# Sequence changes in a minibinder against the methyltransferase TsaA

The target is tRNA-Thr(GGU) m(6)t(6)A37 methyltransferase TsaA from Actinomycetes, possibly a single domain of it.

Target sequence: MSHPPAPLGADAVVPLSPIGYVVTDYARPQETPPQATLAYGDQGHVVLYEPYAGGLDGIAEGWYAWLLTWLHDQTEEETAPLQVVPRGWEGSGRTTGVYATRTPNRHNRIGLSLVRVREVKGNVLHFDGVDLVNGTPVLDIKPYSPTSDTPPESD

Starting binder sequence: MKMSYEEAARRLREEKNITVSRFRNAQGETRYLAIPVYTDPEHPKAGKHLPLILTYDELLAKLQ

The predicted pose of the binder on its target:
Amino acid sequence: MSHPPAPLGADAVVPLSPIGYVVTDYARPQETPPQATLAYGDQGHVVLYEPYAGGLDGIAEGWYAWLLTWLHDQTEEETAPLQVVPRGWEGSGRTTGVYATRTPNRHNRIGLSLVRVREVKGNVLHFDGVDLVNGTPVLDIKPYSPTSDTPPESD
Amino acid sequence: MKMSYEEAARRLREEKNITVSRFRNAQGETRYLAIPVYTDPEHPKAGKHLPLILTYDELLAKLQ
Repeated sequence: MSHPPAPLGADAVVPLSPIGYVVTDYARPQETPPQATLAYGDQGHVVLYEPYAGGLDGIAEGWYAWLLTWLHDQTEEETAPLQVVPRGWEGSGRTTGVYATRTPNRHNRIGLSLVRVREVKGNVLHFDGVDLVNGTPVLDIKPYSPTSDTPPESD
Repeated sequence: MKMSYEEAARRLREEKNITVSRFRNAQGETRYLAIPVYTDPEHPKAGKHLPLILTYDELLAKLQ
């Protein structure tokens, strides 16, 4: 459909590189649960590349952590739309902006999964809550923090 | 005739345990991110091989 406005030139690329990848039992996107929190019976792990492994220090069993991932395209379309039809709006004729949704079909294809840490051993973080295809690149890991991640009470 | 991307990606995943993603670089050229996956977390190579950014011909060469 339409391209987003381009206030930056073609050289305006933010360099990112994966810090590791996930290992899961899901070979295809269609096999994955809609989100990690619905699948805490399923186990997976993140393998960090050796230069980043020290970044796991301090992460403990029982923590919740956000995995920020790069989702390979689950569709054949290479350009993500800015207007999408969210789940539950099918047939309505209505759309909404992609950034008002959590659709994986989005520019930059960043995925966000909240997992429960089972164990950190060496360069490997073992977790519950698998909603990712095997080999999905991991861009970053952040702990879930109720102080930071829960909106404050009004007033 | 070159193998389709879908068939190459399937074979790399199934035969070589390499996960492949397709993307366009800053110059608009199609490139392929190839990740060798070691499913055993105790494998001595797990985490030692950085991902590869390949052209399509280089991707096909990984099936050899």

All structures and binding outcomes here are computed, and none has been measured.

## 1. Candidate with R13→A

The modeled complex suggests that R13→A, in the binder's first helix, tightens binding relative to the starting design. The arginine lies against target A27 but brings its positive charge close to target R28. Alanine makes no lasting contact, so the benefit probably comes from relieving that repulsion. Elsewhere, binder R22 gains a salt bridge to target D73, and binder S21 loses contact with target H72. This candidate becomes the parent, the design that receives the next changes.

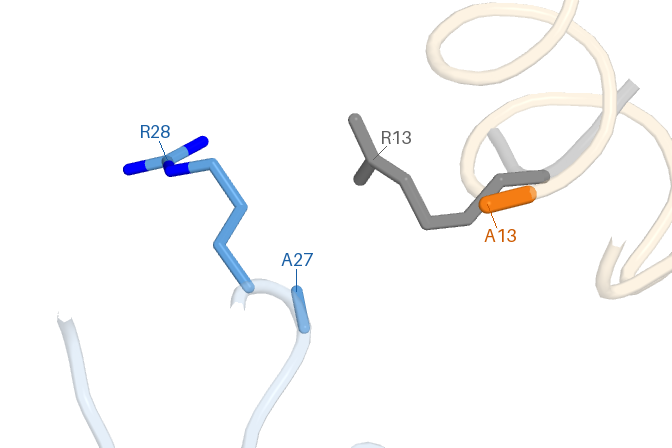
R13→A near target A27 and R28, with the old side chain in gray, the new one in orange and target residues in blue. Here and below, any dashes link polar atoms that lie close in one sampled model; the text goes by what most predictions agree on, which may be fewer bonds.

## 2. Candidate with E14→L, R22→H and H49→R

After E14→L, R22→H and H49→R, the predicted interface is much less stable than the parent's. The model cannot place the binder with confidence. In the parent, binder E14 and H49 only graze target R28 and Y49, whereas R22, on the first strand, forms a salt bridge with target D73 and a backbone hydrogen bond with target R109. Shorter, mostly neutral histidine is a poor substitute in that ion pair, though any of the changes could be responsible. The parent stays.

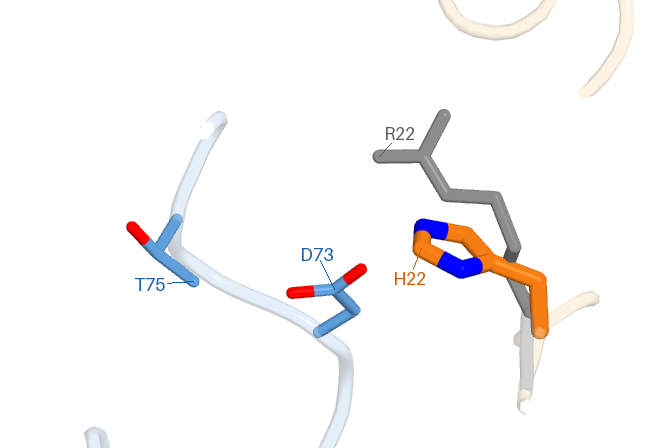
R22→H near target D73 and T75, with the candidate laid onto the parent's pose.

## 3. Candidate with Y5→K and L33→F

With Y5→K and L33→F, predicted binding drops sharply, and no reliable pose emerges. Binder Y5, in the first helix, only brushes target H72, while L33 on the second strand rests against target W70. A rigid phenyl ring may crowd the tryptophan, or losing the tyrosine may unsettle the binder's own fold. These possibilities are not separated, and both changes are dropped.

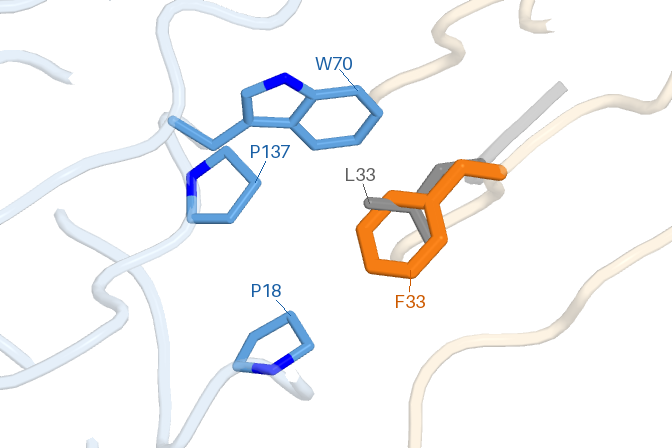
L33→F with target P18, W70 and P137.

## 4. Candidate with R24→N, V37→E and L50→Y

The candidate carrying R24→N, V37→E and L50→Y is predicted to associate far less readily than the parent. Its position on the target is uncertain. Asparagine cannot keep the salt bridge from binder R24 to target E78. Glutamate puts a charge where binder loop residue V37 meets the ring of target Y21, and tyrosine adds bulk where binder L50 meets target Y49. Each is a possible cost, and the parent is retained.

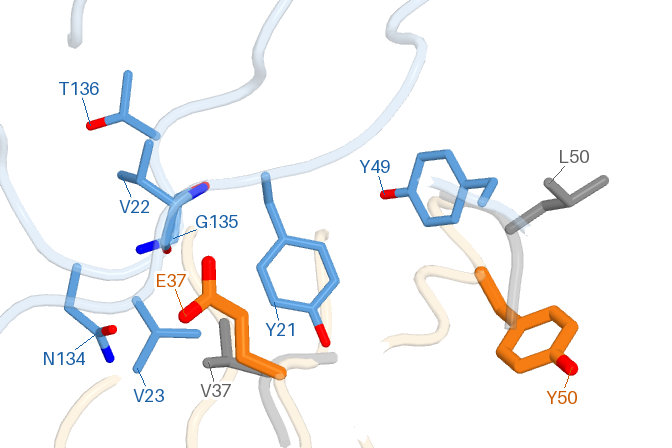
V37→E and L50→Y near target Y21, V23 and Y49, with the candidate laid onto the parent's pose.

## 5. Candidate with R24→Y and A26→S

The pairing of R24→Y and A26→S is computed to be unfavorable for binding. Tyrosine at binder position 24, on the first strand, still lies against target E78 but cannot form arginine's salt bridge. In the following loop, A26 skims target A10 and V13, and serine settles against V13. The lost charge pair is a reasonable explanation, although the serine may also contribute. Neither change is kept.

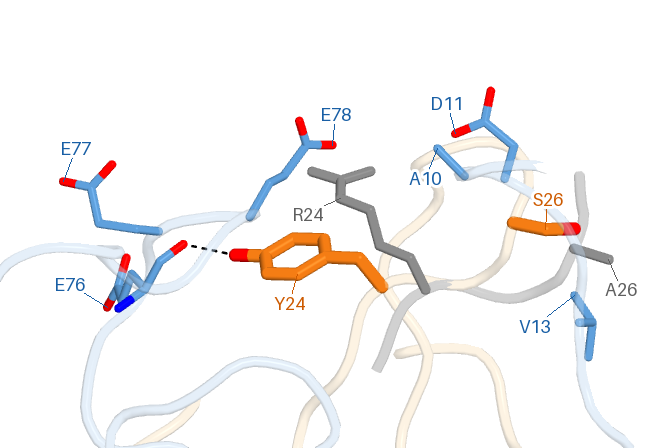
R24→Y and A26→S with target A10, V13 and E78 among the surrounding residues.

## 6. Candidate with T39→D and L52→E

Modeling suggests that T39→D with L52→E greatly loosens binding. No dependable complex results. Binder loop residue T39 sits against target V23 and makes a backbone hydrogen bond to target H45, while L52, on the third strand, has no persistent target contact. Both changes introduce negative charge, which could disturb the interface or the binder's fold. The parent stands.

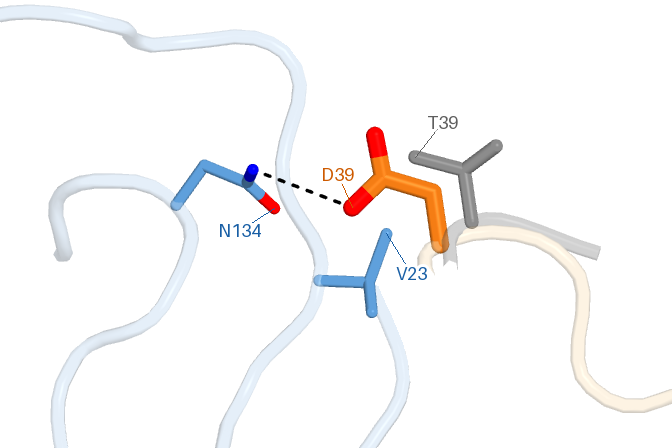
T39→D near target V23 and N134.

## 7. Candidate with F23→G, A46→L and G47→M

The interface after F23→G, A46→L and G47→M is predicted to be far less stable. The binder has no well-defined placement. Glycine removes the first-strand ring that rests on target W70. Binder loop residues A46 and G47 make backbone hydrogen bonds to target N123 and E50, and larger side chains could distort that loop, especially in place of flexible glycine. The individual effects are unknown, and the changes are discarded.

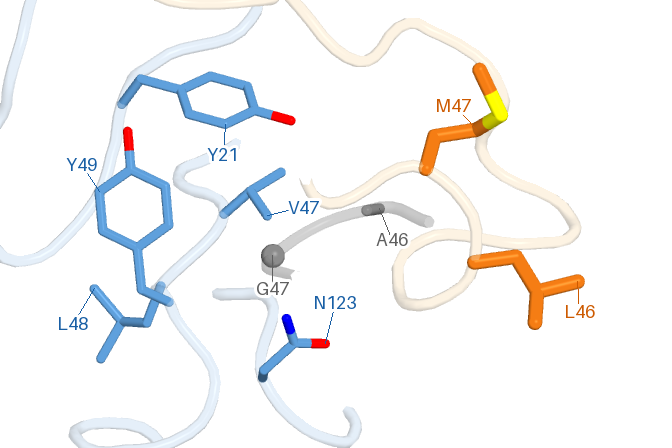
G47→M and A46→L near target Y21, V47, Y49 and N123, with the candidate laid onto the parent's pose.

## 8. Candidate with V20→A, R22→L and K48→L

For V20→A, R22→L and K48→L, expected binding falls steeply, and the model finds no convincing arrangement. The leucines remove the positive charges that pair binder R22 with target D73 and binder K48 with target E50. Alanine trims binder V20, a first-strand residue whose backbone bonds to target H72. Nonpolar side chains probably suit these acidic sites poorly, but no single change is isolated. The parent remains.

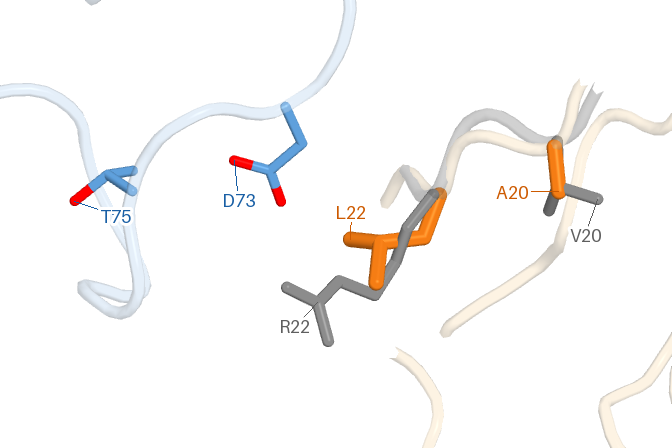
R22→L and V20→A near target D73 and T75, with the candidate laid onto the parent's pose.

## 9. Candidate with T39→D

With T39→D alone, the binder is predicted to associate much less readily than the parent. Again there is no trustworthy pose, so candidate 6 did not need L52→E to fare as it did. Aspartate lacks threonine's methyl group and brings a charge toward nonpolar target V23. That may be costly in this parent, though there are no reliable new contacts to confirm it. The change is set aside.

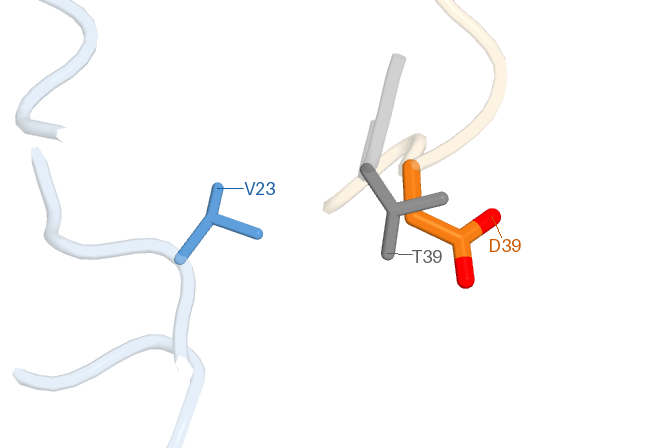
T39→D beside target V23, with the candidate laid onto the parent's pose.

## 10. Candidate with S4→T, S21→V and T39→D

The combination of S4→T, S21→V and T39→D is favorable for predicted binding. On the binder's first strand, S21 touches only target W70, whereas valine also reaches target H72 and P137. A branched, nonpolar side chain suits this cluster of rings. Binder R22 also packs against target D73, and position 4 stays clear of the target.

D39 keeps threonine's contacts with target V23 and H45, so the cost of aspartate evidently depends on the rest of the sequence. The valine is the likeliest source of the gain, but it is not separated from S4→T. All three changes pass into the new parent.

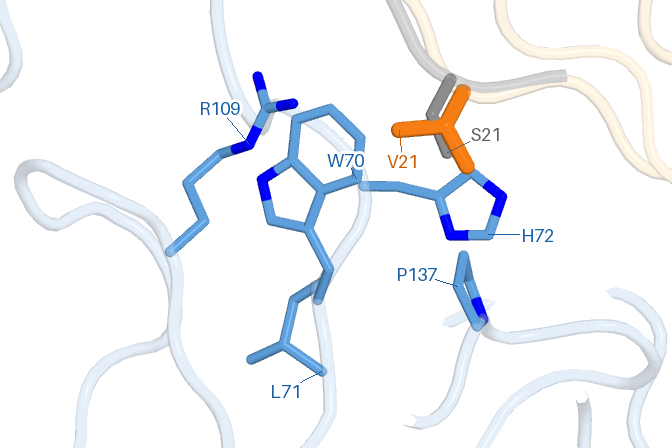
S21→V among target W70, L71, H72, R109 and P137.

## 11. Candidate with F23→N

The modeled complex indicates that F23→N substantially loosens binding. Asparagine still touches target W70, but a small polar amide is a poor replacement for an aromatic ring against tryptophan. Other contacts along the binder's first strand also disappear: T19 loses its hydrogen bond to the backbone of target N134, V21 leaves target H72, and R22 no longer packs against target D73. The phenylalanine appears to seat the whole strand, and it is retained.

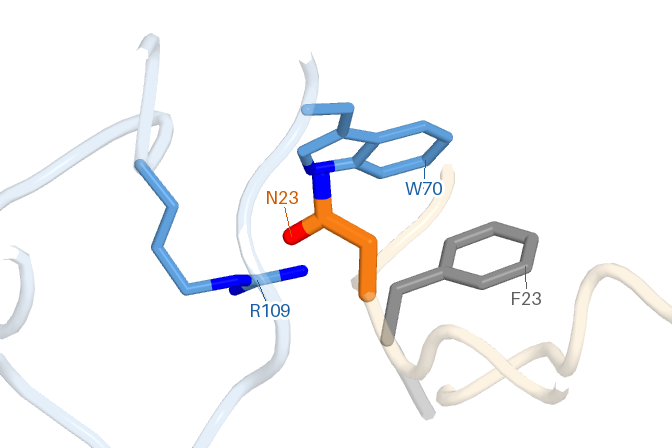
F23→N beside target W70 and R109.

## 12. Candidate with R22→Y

After R22→Y, the modeled interface is less stable than the parent's. Tyrosine keeps the backbone hydrogen bond to target R109, lies against target T75 and E76, and bonds to the E76 backbone. Binder Y5 and E6 also gain contacts around target Q74. However, the salt bridge to target D73 is gone, as is the backbone hydrogen bond from binder V20 to target H72. The new contacts apparently do not repay those losses, so arginine stays.

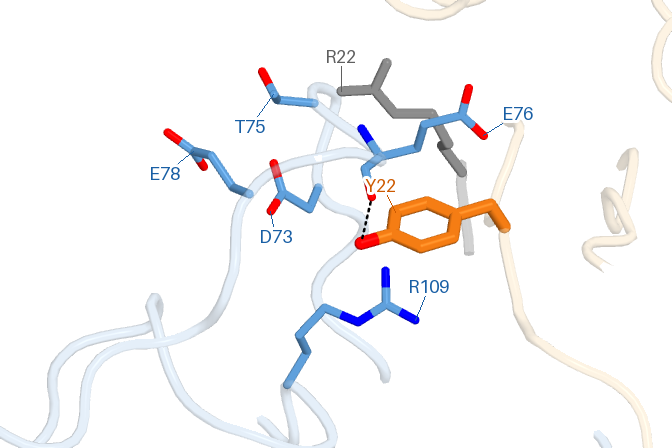
R22→Y with target D73, T75, E76, E78 and R109.

## 13. Candidate with V21→F

With V21→F, computed binding goes down by a wide margin. The ring reaches target L71, G135 and T136 and keeps H72 and P137, but it loses valine's contact with target W70. Binder V20 also loses its backbone bond to target H72, and R22 its packing against target D73. The site seems to accommodate a compact nonpolar group, while a large ring displaces the strand. The parent keeps valine.

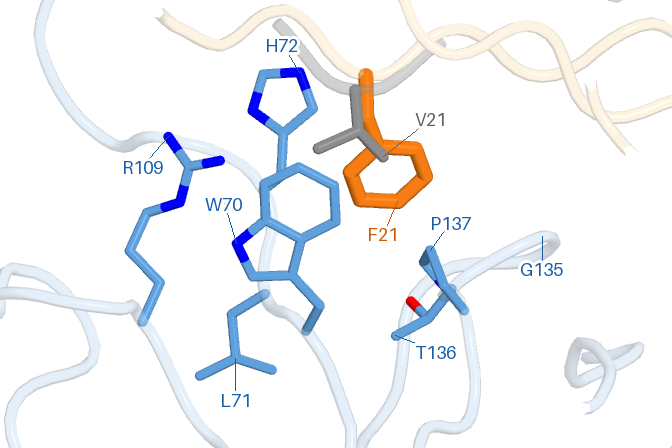
V21→F among target W70, L71, H72, G135, T136 and P137.

## 14. Candidate with D39→P and H49→D

The candidate with D39→P and H49→D is predicted to associate more readily than the parent. Proline preserves the backbone hydrogen bond to target H45 but gives up contact with target V23. Binder position 49 only grazes target Y49, before and after. Binder P41 loses contact with target H126, and A46 loses its backbone bond to target N123.

The contacts therefore do not explain the gain. Proline may stiffen the loop or help by removing a charge near V23, but its effect is not isolated. Both changes are carried into the new parent.

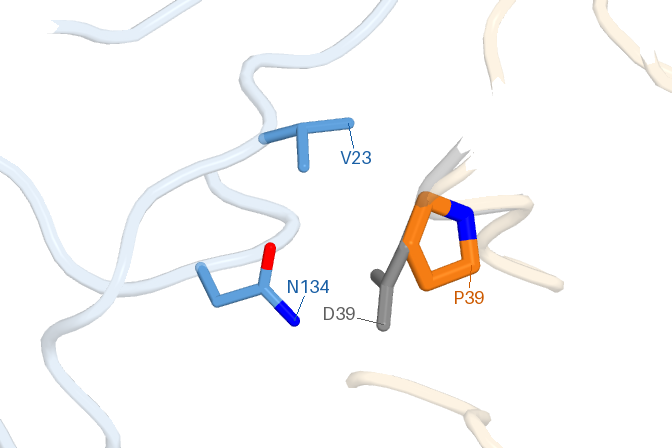
D39→P near target V23 and N134.

## 15. Candidate with D49→I

D49→I has essentially no effect on predicted binding. Like aspartate, isoleucine at this binder loop position makes only glancing contact with target Y49. The backbone bond from binder A46 to target N123 returns without a clear benefit. Acidic and nonpolar side chains perform alike here, which suggests the position contributes little directly. The parent is unchanged.

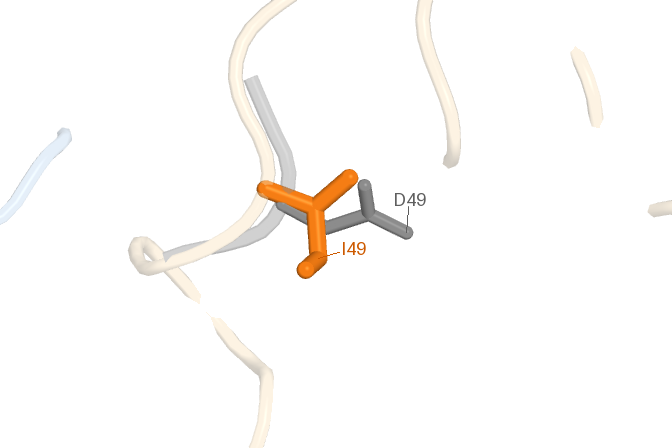
D49→I, with no target residue close enough to be drawn.

## 16. Candidate with R10→G, R22→G and A46→M

The model suggests that R10→G, R22→G and A46→M together loosen binding considerably. Binder position 10 loses its faint contact with target R28, and glycine may destabilize the helix there. G22 keeps the backbone bond to target R109 but has no side chain for target D73.

Methionine turns the slight contacts of binder A46 into packing against target V47 and V124. Meanwhile, binder P41 leaves V124, V21 leaves target H72, and A26 leaves target V13. The result fits a need for arginine at position 22, though the other changes may share the cost. None is kept.

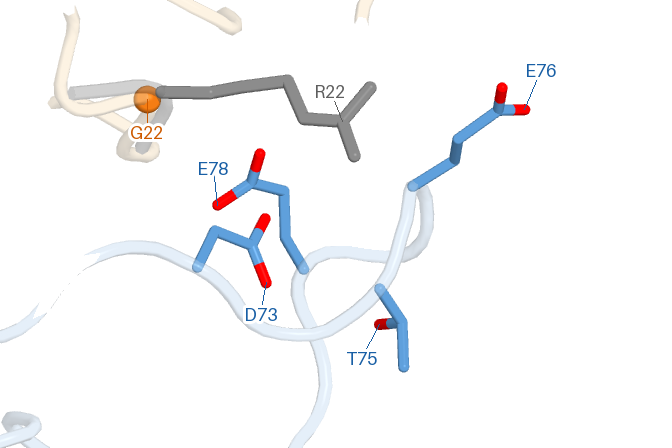
R22→G near target D73, T75, E76 and E78.

## 17. Candidate with T19→S

The interface after T19→S is predicted to be about as stable as before. On the binder's first strand, threonine touches target G135 and hydrogen bonds to the backbone of target N134. Serine keeps the G135 contact and bonds instead to target H72 and the G135 backbone. A small hydroxyl side chain seems to find partners either way. The parent keeps threonine.

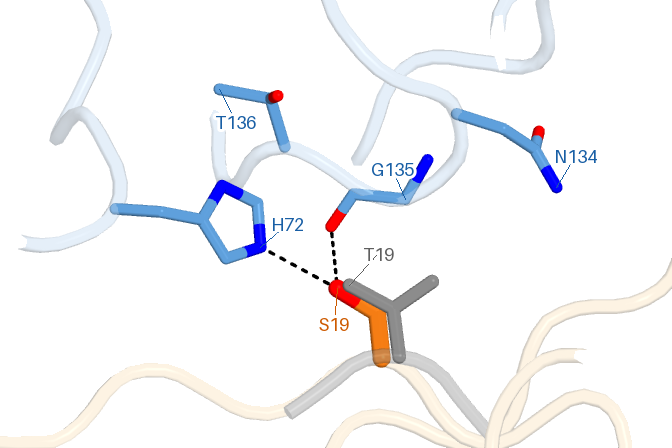
T19→S with target H72, N134, G135 and T136.

## 18. Candidate with L50→E

With L50→E, expected binding stays roughly level. Leucine in this binder loop rests against target Y49, whereas glutamate hardly reaches it. Elsewhere, binder L33 gains contact with target P137. Either that compensates or the leucine contact is worth little to begin with. The change is not carried forward.

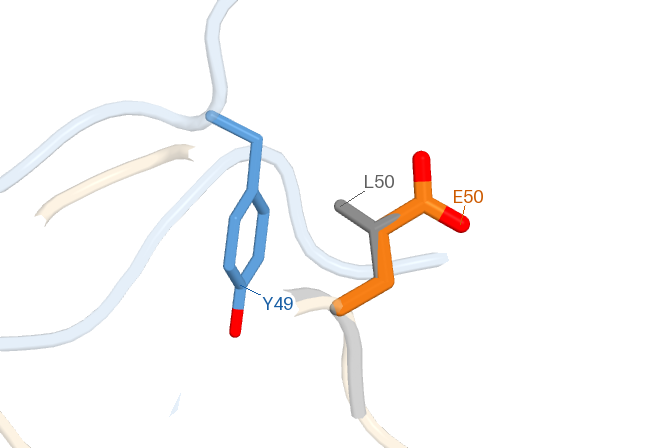
L50→E beside target Y49.

## 19. Candidate with K48→R

The K48→R candidate is modeled to associate about as readily as the parent. Arginine in this binder loop still lies against target E50 but lacks lysine's salt bridge, and binder A46 regains its backbone bond to target N123. The positive charge is conserved, so the exact geometry of the pair may matter little. The parent stays.

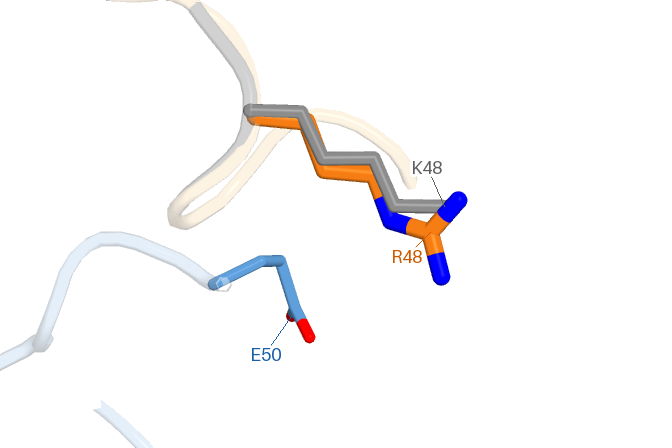
K48→R beside target E50.

## The best design and what the target favors

The best design is candidate 14, which differs from the start by S4→T, R13→A, S21→V, T39→P and H49→D. It is predicted to bind far better than the starting design, and its interface is modeled with confidence.

Final binder sequence: MKMTYEEAARRLAEEKNITVVRFRNAQGETRYLAIPVYPDPEHPKAGKDLPLILTYDELLAKLQ

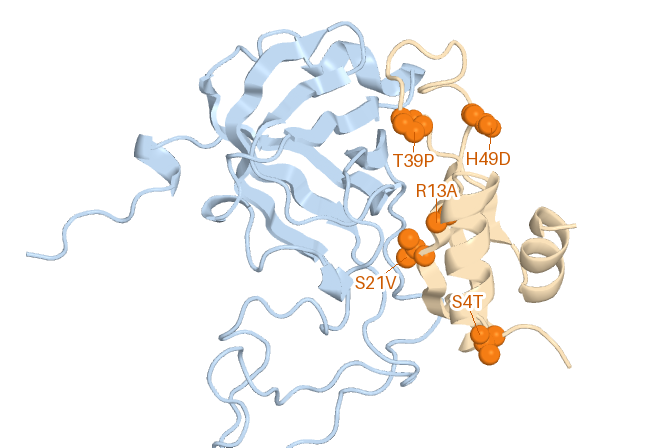
The final complex, with the target in pale blue, the binder in pale orange and side chains that differ from the start as orange spheres.

The predictions favor a binder whose first strand sits closely against target W70, H72 and P137. Binder position 21 suits a compact nonpolar residue such as valine, and position 23 an aromatic ring. Position 22 favors arginine, paired with target D73, while position 19 accepts threonine or serine. Arginine also looks preferable at position 24 near target E78, although it was only changed in combination. Near target R28, the model prefers alanine to arginine at binder position 13, and binder E14 forms a salt bridge with R28 in the final complex.

Binder L33, I35 and V37 extend the nonpolar surface across target W70, P137 and Y21. The following loop makes backbone hydrogen bonds from binder Y38, P39 and G47 to target Y21, H45 and E50, and binder P41 rests on target H45 and V124. Position 48 accepts lysine or arginine, and positions 49 and 50 tolerate both acidic and aliphatic side chains.

The predictions argue against a positive charge at binder position 13, a bulky ring at 21, loss of the arginine at 22 and a small polar residue at 23. Aspartate at 39 is risky, since its effect depends on the accompanying changes. Added contacts bring no predicted benefit in the candidates where they come at the expense of the first strand's fit.